Student: The target is a SnoaL-like domain-containing protein from Flavobacteriaceae, and the binder is a nanobody.

Target sequence: MTTQEVADKLVSLCREGKYPEAYGLYANDAVSIEMPGVPNEVTEGLDNILKGFEQWASMIEESHGGTVGDPVVAGNHFVVPMTSDVTFKDGRRVNMEELSMYQVEGGKIKKASFHYDPTTMF

Starting nanobody: EVQLVESGGGLVQPGGSLTLSCAASGSTSGIYHMAWYRQAPGKKRELVAGILADGDTKYMDSVKGRFTISRDNAKNSVYLQMNSLRAEDTAVYYCAAFGSFKRPEGYWGQGTLVTVSS

Modelled complex:
């Protein structure tokens, strides 16, 4: 798959809520990177990335919606604007807006990084 | 597990000041945000002020210029200096500590009552 094809497939799966299939686009040794200074800033390996997603999903009381924007592709990278408006089980409601950046190698996502204003997590 | 212990609440006259303190203990490596929330009778719990590990802050509009949040990362402690207190600041104040959006585990103290009354 080309970088454009990976980007289009990722966005399509995420818009349909098919997150396990979306992680099928990741290499087994993929790395996920949060903002600098965030605890667990770097997560290495698809198994650990999936565990993080499952833990996150288990904390959701209610989803109020979200968006997955169109990808912007340059070389072997693409960026997707995303929003997520959730209430966690402890009652906090967070409307996250982020840019999700992906590096593609050999038709698989090798690196994902996420960019956001950390004060929106209050 | 993370445990939060609050102190500093009490009865104060309008225009007075209080300092709230909160210390986090236990498995604190996952804490990224610390914050004060409050809940008045019959109202939803609301953010008062939050502080990131790097010192960035957020305040609700009604407390800007009157309240100051600060943090001691070495002690995993957060403080709320409350000045120019008003009757509408009367509430139970809760200390909270959180991870990131994608690791959103949250820990809450038992709350400390602040009463502003003439």
């Amino acid at each position: 798959m080309t970088t454009q094809e990976v980007a289009d497939k990722l966005v399509s799966l995420c818009r349909e809520g098919k997150y396990p299939e979306a992680y099928g686009l990741y290499a087994n040794d993929a790395v996920s990177i949060e903002m600098p200074g965030v605890p667990n800033e770097v997560t290495e390996g698809l198994d650990n990335i999936l565990k993080g997603f499952e833990q996150w999903a288990s904390m959701i009381e209610e989803s109020h919606g979200g968006t997955v924007g169109d990808p912007v592709v340059a070389g072997n990278h693409f960026v997707v604007p995303m929003t997520s408006d959730v209430t966690f089980k402890d009652g906090r409601r967070v409307n996250m807006e982020e840019l999700s950046m992906y590096q593609v190698e050999g038709g698989k996502i090798k690196k994902a990084s996420f960019h956001y204003d950390p004060t929106t997590m209050f | 597990e993370v445990q939060l212990v609050e102190s500093g609440g009490g009865l104060v006259q309008p225009g007075g000041s209080l300092t709230l303190s909160c210390a986090a203990s236990g498995s604190t490596s996952g804490i990224y945000h610390m914050a004060w929330y409050r809940q008045a009778p019959g109202k939803k719990r609301e953010l008062v002020a939050g502080i990131l590990a790097d010192g960035d802050t957020k305040y609700m509009d009604s407390v800007k210029g009157r309240f100051t949040i600060s943090r001691d990362n070495a002690k995993n402690s957060v403080y709320l200096q409350m000045n120019s207190l008003r009757a509408e600041d009367t509430a139970v104040y809760y200390c909270a500590a959180f991870g990131s959006f994608k690791r959103p585990e949250g820990y809450w103290g038992q709350g400390t009552l602040v009463t502003v009354s003439s």

With residues numbered sequentially along each chain, how does the nanobody sit?

Tutor: All structures and outcomes here are computed, not measured. In CDR3, Phe101 nestles among target residues including Trp56, Phe88 and Met96, while Lys102 forms salt bridges with target Glu34 and Glu98. CDR1 and CDR2 cover the target's Pro118, Met121 and Phe122, and framework Trp108 meets its Asp90 and Arg92.

Student: Take Tyr32→Leu/Phe101→Tyr. Tyr32 rests on target Val38, Pro39 and Pro118, and Phe101 fills that hydrophobic pocket. How does this mutant bind compared with the start?

Tutor: It is predicted to bind far more weakly. No reliable pose emerges, so contacts cannot explain the loss or assign it to either mutation. The start remains the incumbent, our best design so far.

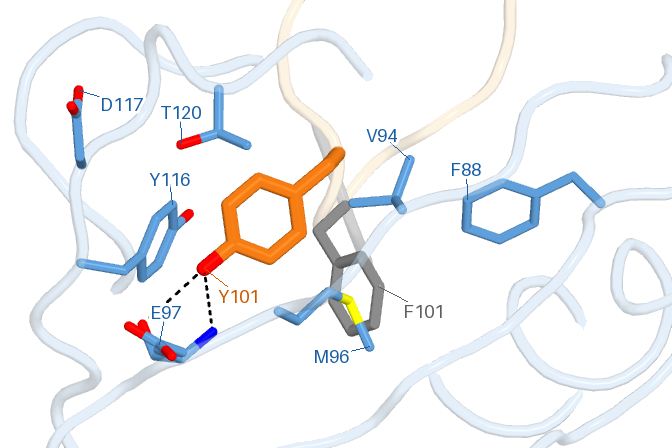
Phe101→Tyr near target Phe88, Met96 and Tyr116, with the old side chain gray, the new one orange and target residues blue. Only one of the repeated predictions is pictured each time, with dashes for its possible hydrogen bonds; the discussion ignores those that don't recur across predictions.

Student: Binder Gly30 only grazes target Pro39. Is Gly30→Ala tolerated without loss of affinity?

Tutor: Yes, predicted affinity is about unchanged, and the incumbent stays. Alanine also just grazes that proline, so its methyl probably adds little.

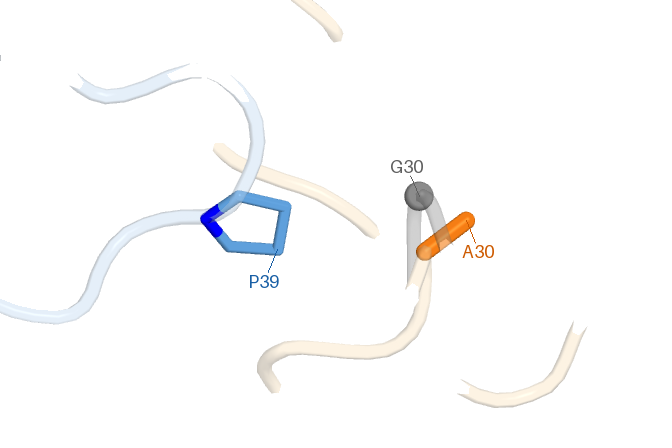
Gly30→Ala beside target Pro39.

Student: Is Ser100→Tyr/Pro104→Ala an upgrade? Ser100 brushes target Val38 and Met121, while Pro104 lies against target Trp56, Met59 and Phe88.

Tutor: More of a predicted sidegrade, so it is not kept. Ala104 loses that packing but retains a backbone hydrogen bond to target Arg92, and Tyr100 hardly engages. The contacts don't explain why the lost packing costs so little.

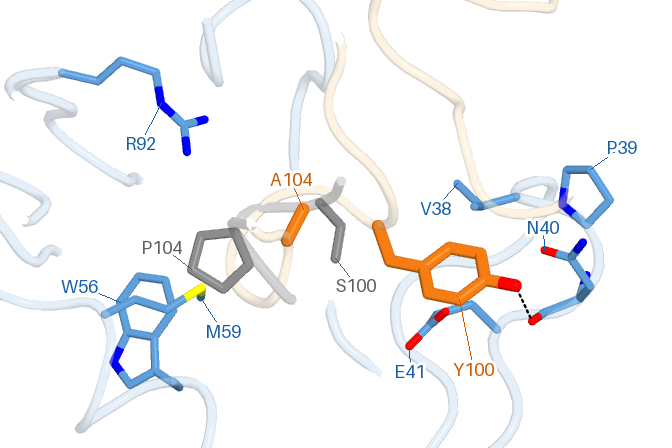
Ser100→Tyr/Pro104→Ala with target Pro39, Trp56, Met59 and Arg92.

Student: Is His33→Ile/Ile51→Val harmful or helpful to the complex? His33 touches target Pro118, Met121 and Phe122, and Ile51 scarcely reaches the last of these.

Tutor: Helpful, by prediction, and this mutant becomes the incumbent. Ile33 sits against target Met121 and Phe122, while Val51 stays peripheral. An aliphatic side chain may suit that greasy patch better than polar histidine, though neither mutation is tested alone.

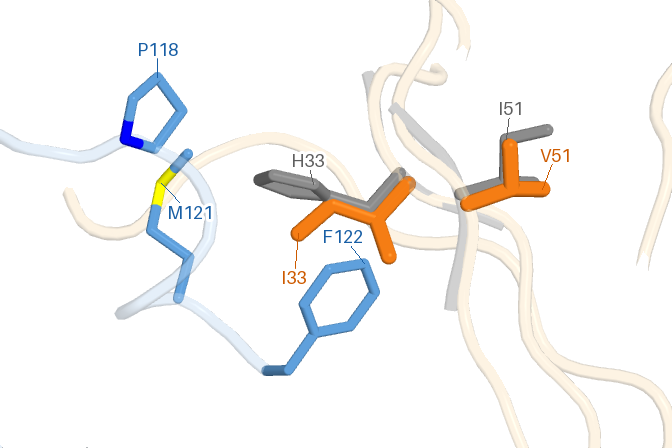
His33→Ile/Ile51→Val with target Pro118, Met121 and Phe122.

Student: Binder Ser29 skims target Pro39, and Lys102 pairs with target Glu34 and Glu98. After Ser29→Ile/Lys102→Arg, does the binder attach better?

Tutor: No, it is expected to attach far less well, and its placement is uncertain. Arginine preserves the charge, so its larger head may fit poorly, but Ile29 could equally be responsible.

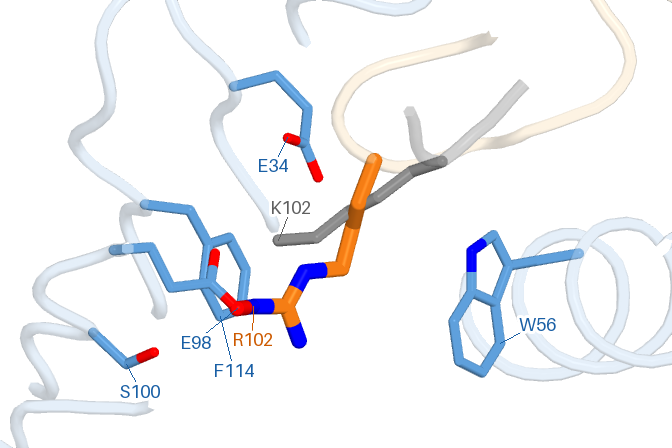
Lys102→Arg among target Glu34, Trp56, Glu98 and Phe114.

Student: Binder Gly106 makes only glancing contact with target Asp90 and Arg92. How would you characterise Gly106→Tyr?

Tutor: Improved predicted binding, and Tyr106 joins the incumbent. Its ring lies against target Met59, Lys89 and Asp90, probably covering surface that glycine leaves open. Binder Arg103 also gains a hydrogen bond to target Thr43, although some contacts with target Arg92 go. Here the gain belongs to a single mutation.

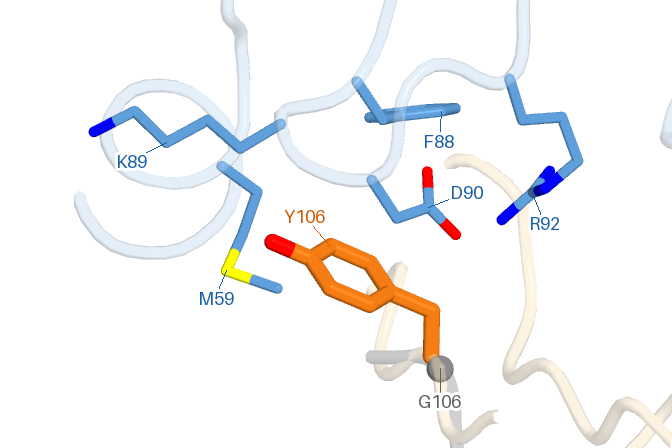
Gly106→Tyr with target Met59, Lys89 and Asp90.

Student: Binder Gly30 is at the fringe of target Pro39, and Phe98 leans on target Arg92. How does Gly30→Ser/Phe98→Leu bind compared with the incumbent?

Tutor: More weakly, in the prediction. Both new residues keep the same neighbours, so the contacts offer no clear cause. A flat aromatic ring may suit arginine's charged group better than leucine does, but the serine could also contribute.

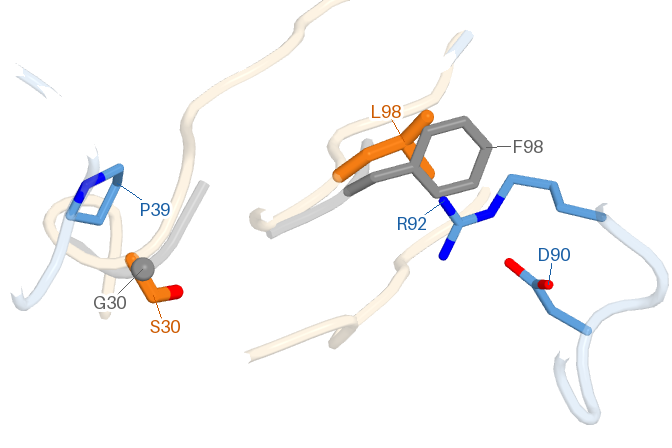
Gly30→Ser/Phe98→Leu with target Pro39, Asp90 and Arg92.

Student: Binder Ile33 contacts target Met121 and Phe122. Is Ile33→Glu tolerated?

Tutor: No, much predicted affinity is lost. Glu33 hydrogen-bonds to target Thr120 and the Met121 backbone, but both it and binder Leu52 lose target Phe122. Those bonds probably cannot repay the cost of stripping water from a carboxylate and disturbing hydrophobic packing.

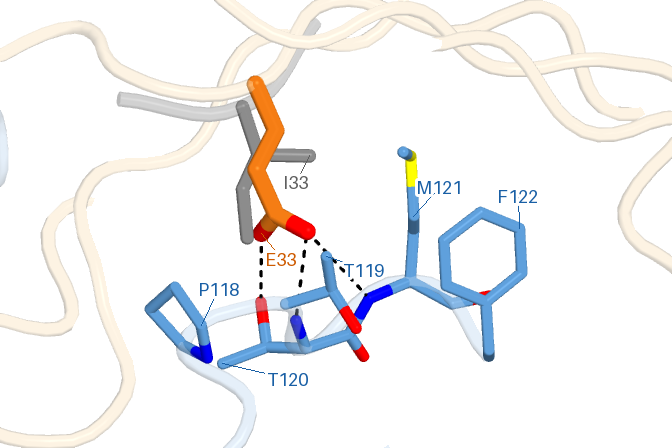
Ile33→Glu with target Thr120, Met121 and Phe122.

Student: Binder Ala53 has no lasting target contact. Phe101 occupies the pocket, its backbone hydrogen-bonded to target Trp56. Is Ala53→Leu/Phe101→Tyr an upgrade?

Tutor: Yes, a predicted upgrade, and both mutations enter the incumbent. Leu53 reaches target Pro39. Tyr101 stays in the pocket, with backbone hydrogen bonds to target Glu34, Trp56 and Tyr116, and binder Ser100 and the Lys102 backbone also bond to that glutamate, though its salt bridge goes. Either the added packing or this network could explain the gain. Tyr101 also appears in the first mutant, so that loss probably reflects Leu32 or the different background.

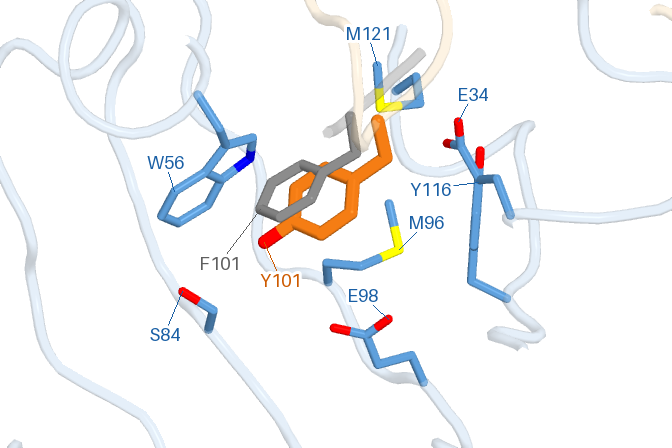
Phe101→Tyr with target Glu34, Trp56, Met96 and Tyr116.

Student: Does Gly30→Ser/Tyr106→Ser help or harm? Gly30 brushes target Pro39 and Asn40, and Tyr106 covers target Met59, Lys89 and Asp90.

Tutor: It harms the modelled complex. Ser30 remains marginal, while Ser106 hydrogen-bonds to target Asp90 but gives up the other two neighbours. This fits a preference for a broad side chain at 106, although Ser30 may share the blame.

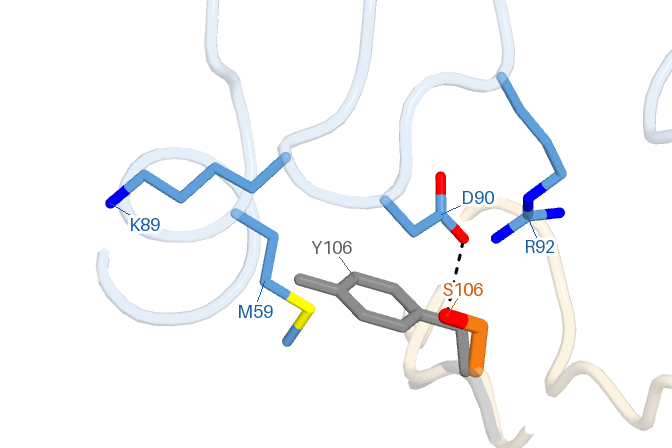
Tyr106→Ser with target Met59, Lys89 and Asp90.

Student: Binder Ser29 lightly touches target Pro39 and Asn40, and Pro104 sits on target Trp56, Met59 and Phe88. Does Ser29→Ile/Pro104→Gly attach better?

Tutor: No, it is predicted to attach far less well. Ile29 finds no stable partner, Gly104 keeps only faint contacts, and the pose shifts, with binder Tyr32 losing its packing. Glycine may loosen CDR3 in a way the earlier alanine does not. However, both mutants carrying Ile29 fare badly, so the cause stays open.

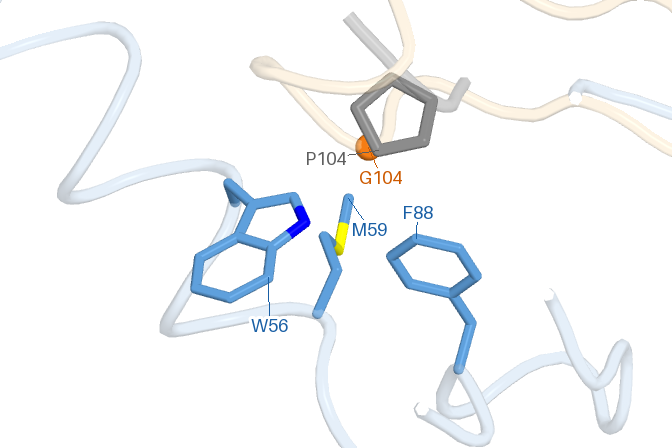
Pro104→Gly with target Trp56, Met59 and Phe88.

Student: What is the binding outcome of Ser29→Met/Arg103→Thr? Ser29 borders target Pro39, while Arg103 hydrogen-bonds to target Thr43 and the Asn40 backbone.

Tutor: Greatly impaired predicted binding. Met29 hardly touches the target, and Thr103 makes neither bond. Binder Ser100 and Tyr101 also lose their bonds to target Glu34. Threonine is plausibly too short to replace arginine, though position 29 again clouds the comparison.

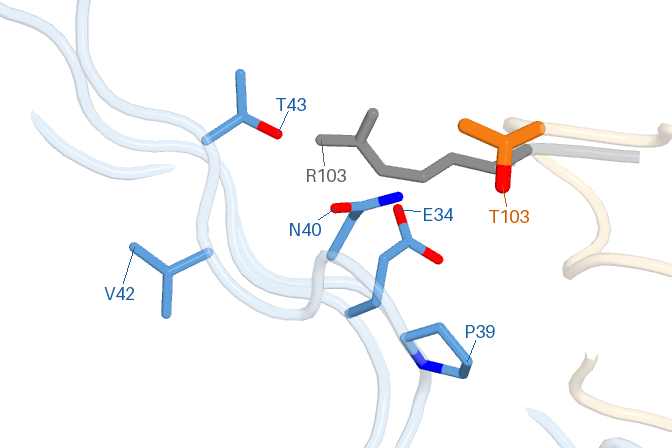
Arg103→Thr with target Glu34, Asn40 and Thr43.

Student: Binder Lys58 lies along target Phe122, and Glu105 just reaches target Met59. How does Lys58→Trp/Glu105→Ile compare with the incumbent?

Tutor: Its computed binding is far weaker. Both mutations swap a charged side chain for a bulky hydrophobic one, but without a trustworthy pose the structural cause is unknown.

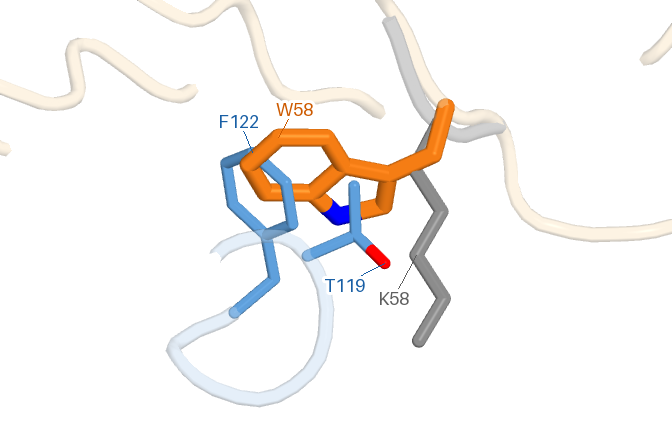
Lys58→Trp, with the mutant laid onto the incumbent's pose, near target Thr119 and Phe122.

Student: Binder Tyr101 holds the pocket, while Lys102 contacts target Glu34 and Phe114 and pairs with target Glu98. Does affinity survive Tyr101→Phe/Lys102→Pro?

Tutor: No, predicted affinity falls sharply. Phe101 still sits in the pocket, but the backbone hydrogen bonds from both positions vanish, as does the salt bridge. Since phenylalanine serves in earlier incumbents, proline is the likelier culprit: it has neither a positive charge nor a backbone NH to donate.

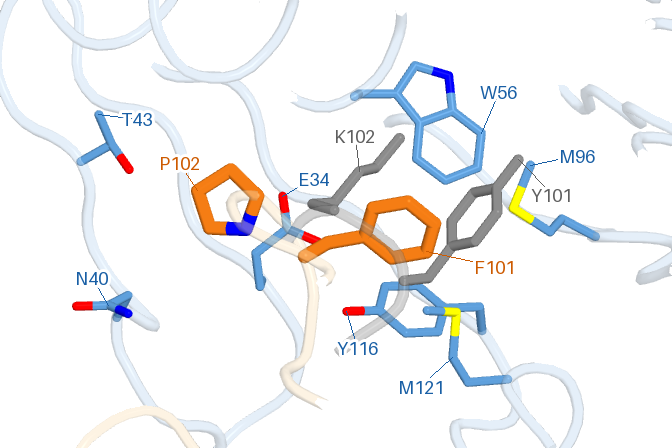
Tyr101→Phe/Lys102→Pro with target Glu34, Asn40, Trp56 and Tyr116.

Student: Binder Val51 skims target Phe122, and Phe98 rests against target Arg92. Is Val51→Ser/Phe98→Asp an upgrade?

Tutor: No, a large predicted downgrade. Asp98 forms a salt bridge with that arginine, yet binder Leu53 loses target Pro39, and binder Ser100 loses target Glu34 and Val38. Making two hydrophobic positions polar may unsettle the binding loops by more than an ion pair can offset.

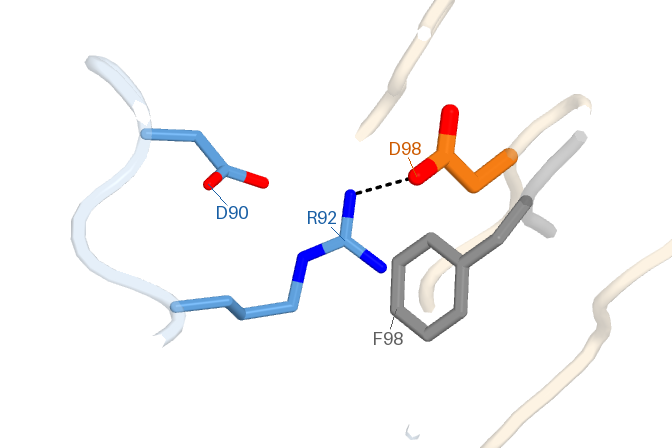
Phe98→Asp with target Asp90 and Arg92.

Student: Is Gly99→Phe/Tyr101→Asn helpful or harmful? Gly99 grazes target Met121, and Tyr101 touches target Trp56, Phe88, Met96, Tyr116 and Met121.

Tutor: Very harmful, according to the prediction. Phe99 makes no consistent contact, and Asn101 only brushes the pocket. A small polar side chain probably leaves it underfilled, and a ring at 99 does not compensate and may add strain.

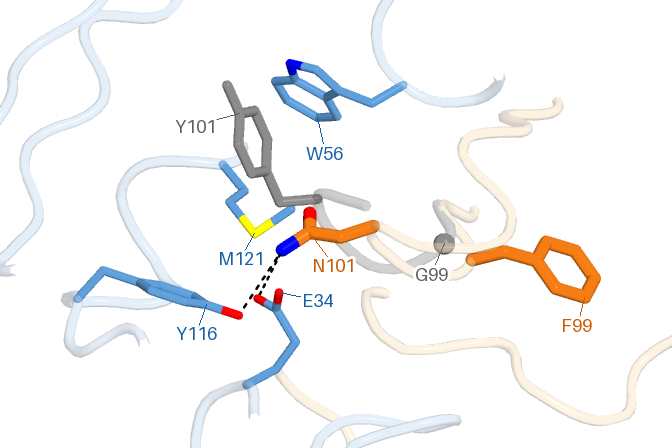
Gly99→Phe/Tyr101→Asn, with the incumbent laid onto the new pose, near target Glu34, Trp56, Tyr116 and Met121.

Student: Binder Gly50 hardly meets target Phe122, and Arg103 bonds to target Asn40 and Thr43. Is attachment better after Gly50→Val/Arg103→Asn?

Tutor: No, it is expected to be much poorer. Val50 now touches target Phe122, but binder Leu52 and Lys58 lose that ring, and Asn103 lacks the arginine's hydrogen bonds. Crowding at 50 and insufficient reach at 103 are both plausible.

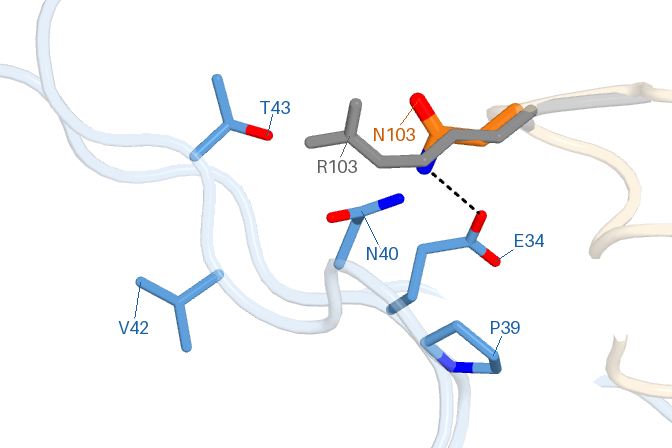
Arg103→Asn with target Glu34, Asn40 and Thr43.

Student: Binder Tyr32 spans target Val38, Pro39 and Pro118, and Phe98 meets target Arg92. How would you characterise Tyr32→Asn/Phe98→Leu?

Tutor: Impaired binding, as modelled. Asn32 retains target Val38 and Pro39 but loses Pro118, while Leu98 still touches the arginine. Framework Arg45 also loses its hydrogen bond to the target's Asp90 backbone. Smaller side chains probably cover these surfaces less well, though their effects cannot be separated.

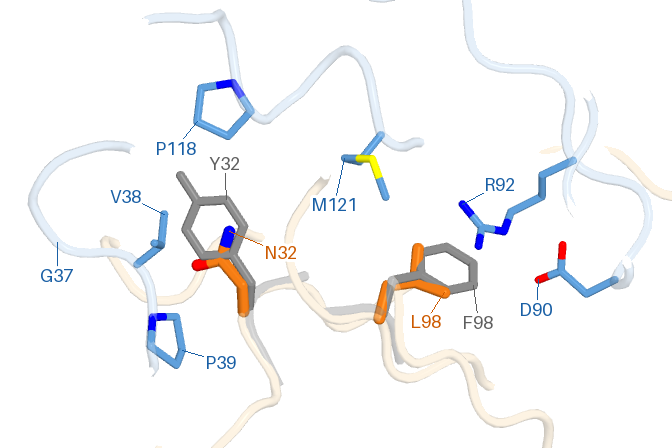
Tyr32→Asn/Phe98→Leu with target Val38, Pro39, Arg92 and Pro118.

Student: Which design ranks highest overall?

Tutor: The one carrying His33→Ile/Ile51→Val/Ala53→Leu/Phe101→Tyr/Gly106→Tyr. It is predicted to bind far better than the start, with a confidently modelled interface.

Final nanobody: EVQLVESGGGLVQPGGSLTLSCAASGSTSGIYIMAWYRQAPGKKRELVAGVLLDGDTKYMDSVKGRFTISRDNAKNSVYLQMNSLRAEDTAVYYCAAFGSYKRPEYYWGQGTLVTVSS

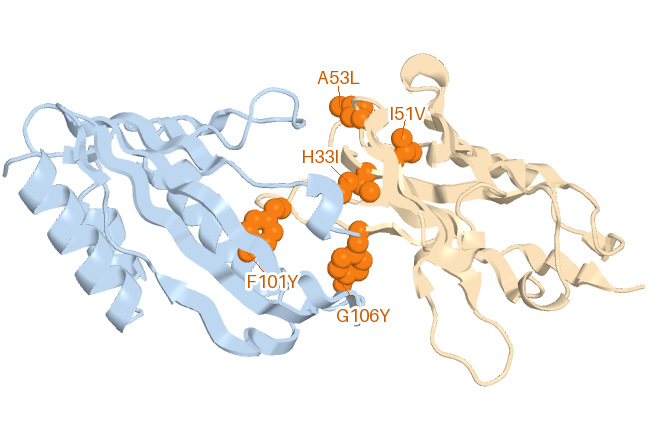
The whole final complex, with the target pale blue, the binder pale orange and side chains that differ from the start as orange spheres.

Student: What does this target want from a binder?

Tutor: The predictions favor an aromatic residue at binder position 101, in the pocket lined by target Trp56, Phe88 and Met96, with the loop's backbone free to hydrogen-bond. Beside it they favor long, positive side chains: Lys102 for target Glu98, and Arg103 for target Asn40 and Thr43. A broad ring at 106, covering target Met59, Lys89 and Asp90, has the most direct support.

They also favor hydrophobic contact from binder Ile33 and Leu52 around target Phe122, from binder Tyr32 and Leu53 at target Pro39, and from binder Phe98 at target Arg92. They argue against a negative charge at 33 and, less certainly because those mutations come in pairs, against small polar residues at 98, 101, 103 or 106, proline at 102, glycine at 104 and extra bulk at 29. In these models, a new hydrogen bond or salt bridge is a poor trade for lost hydrophobic packing.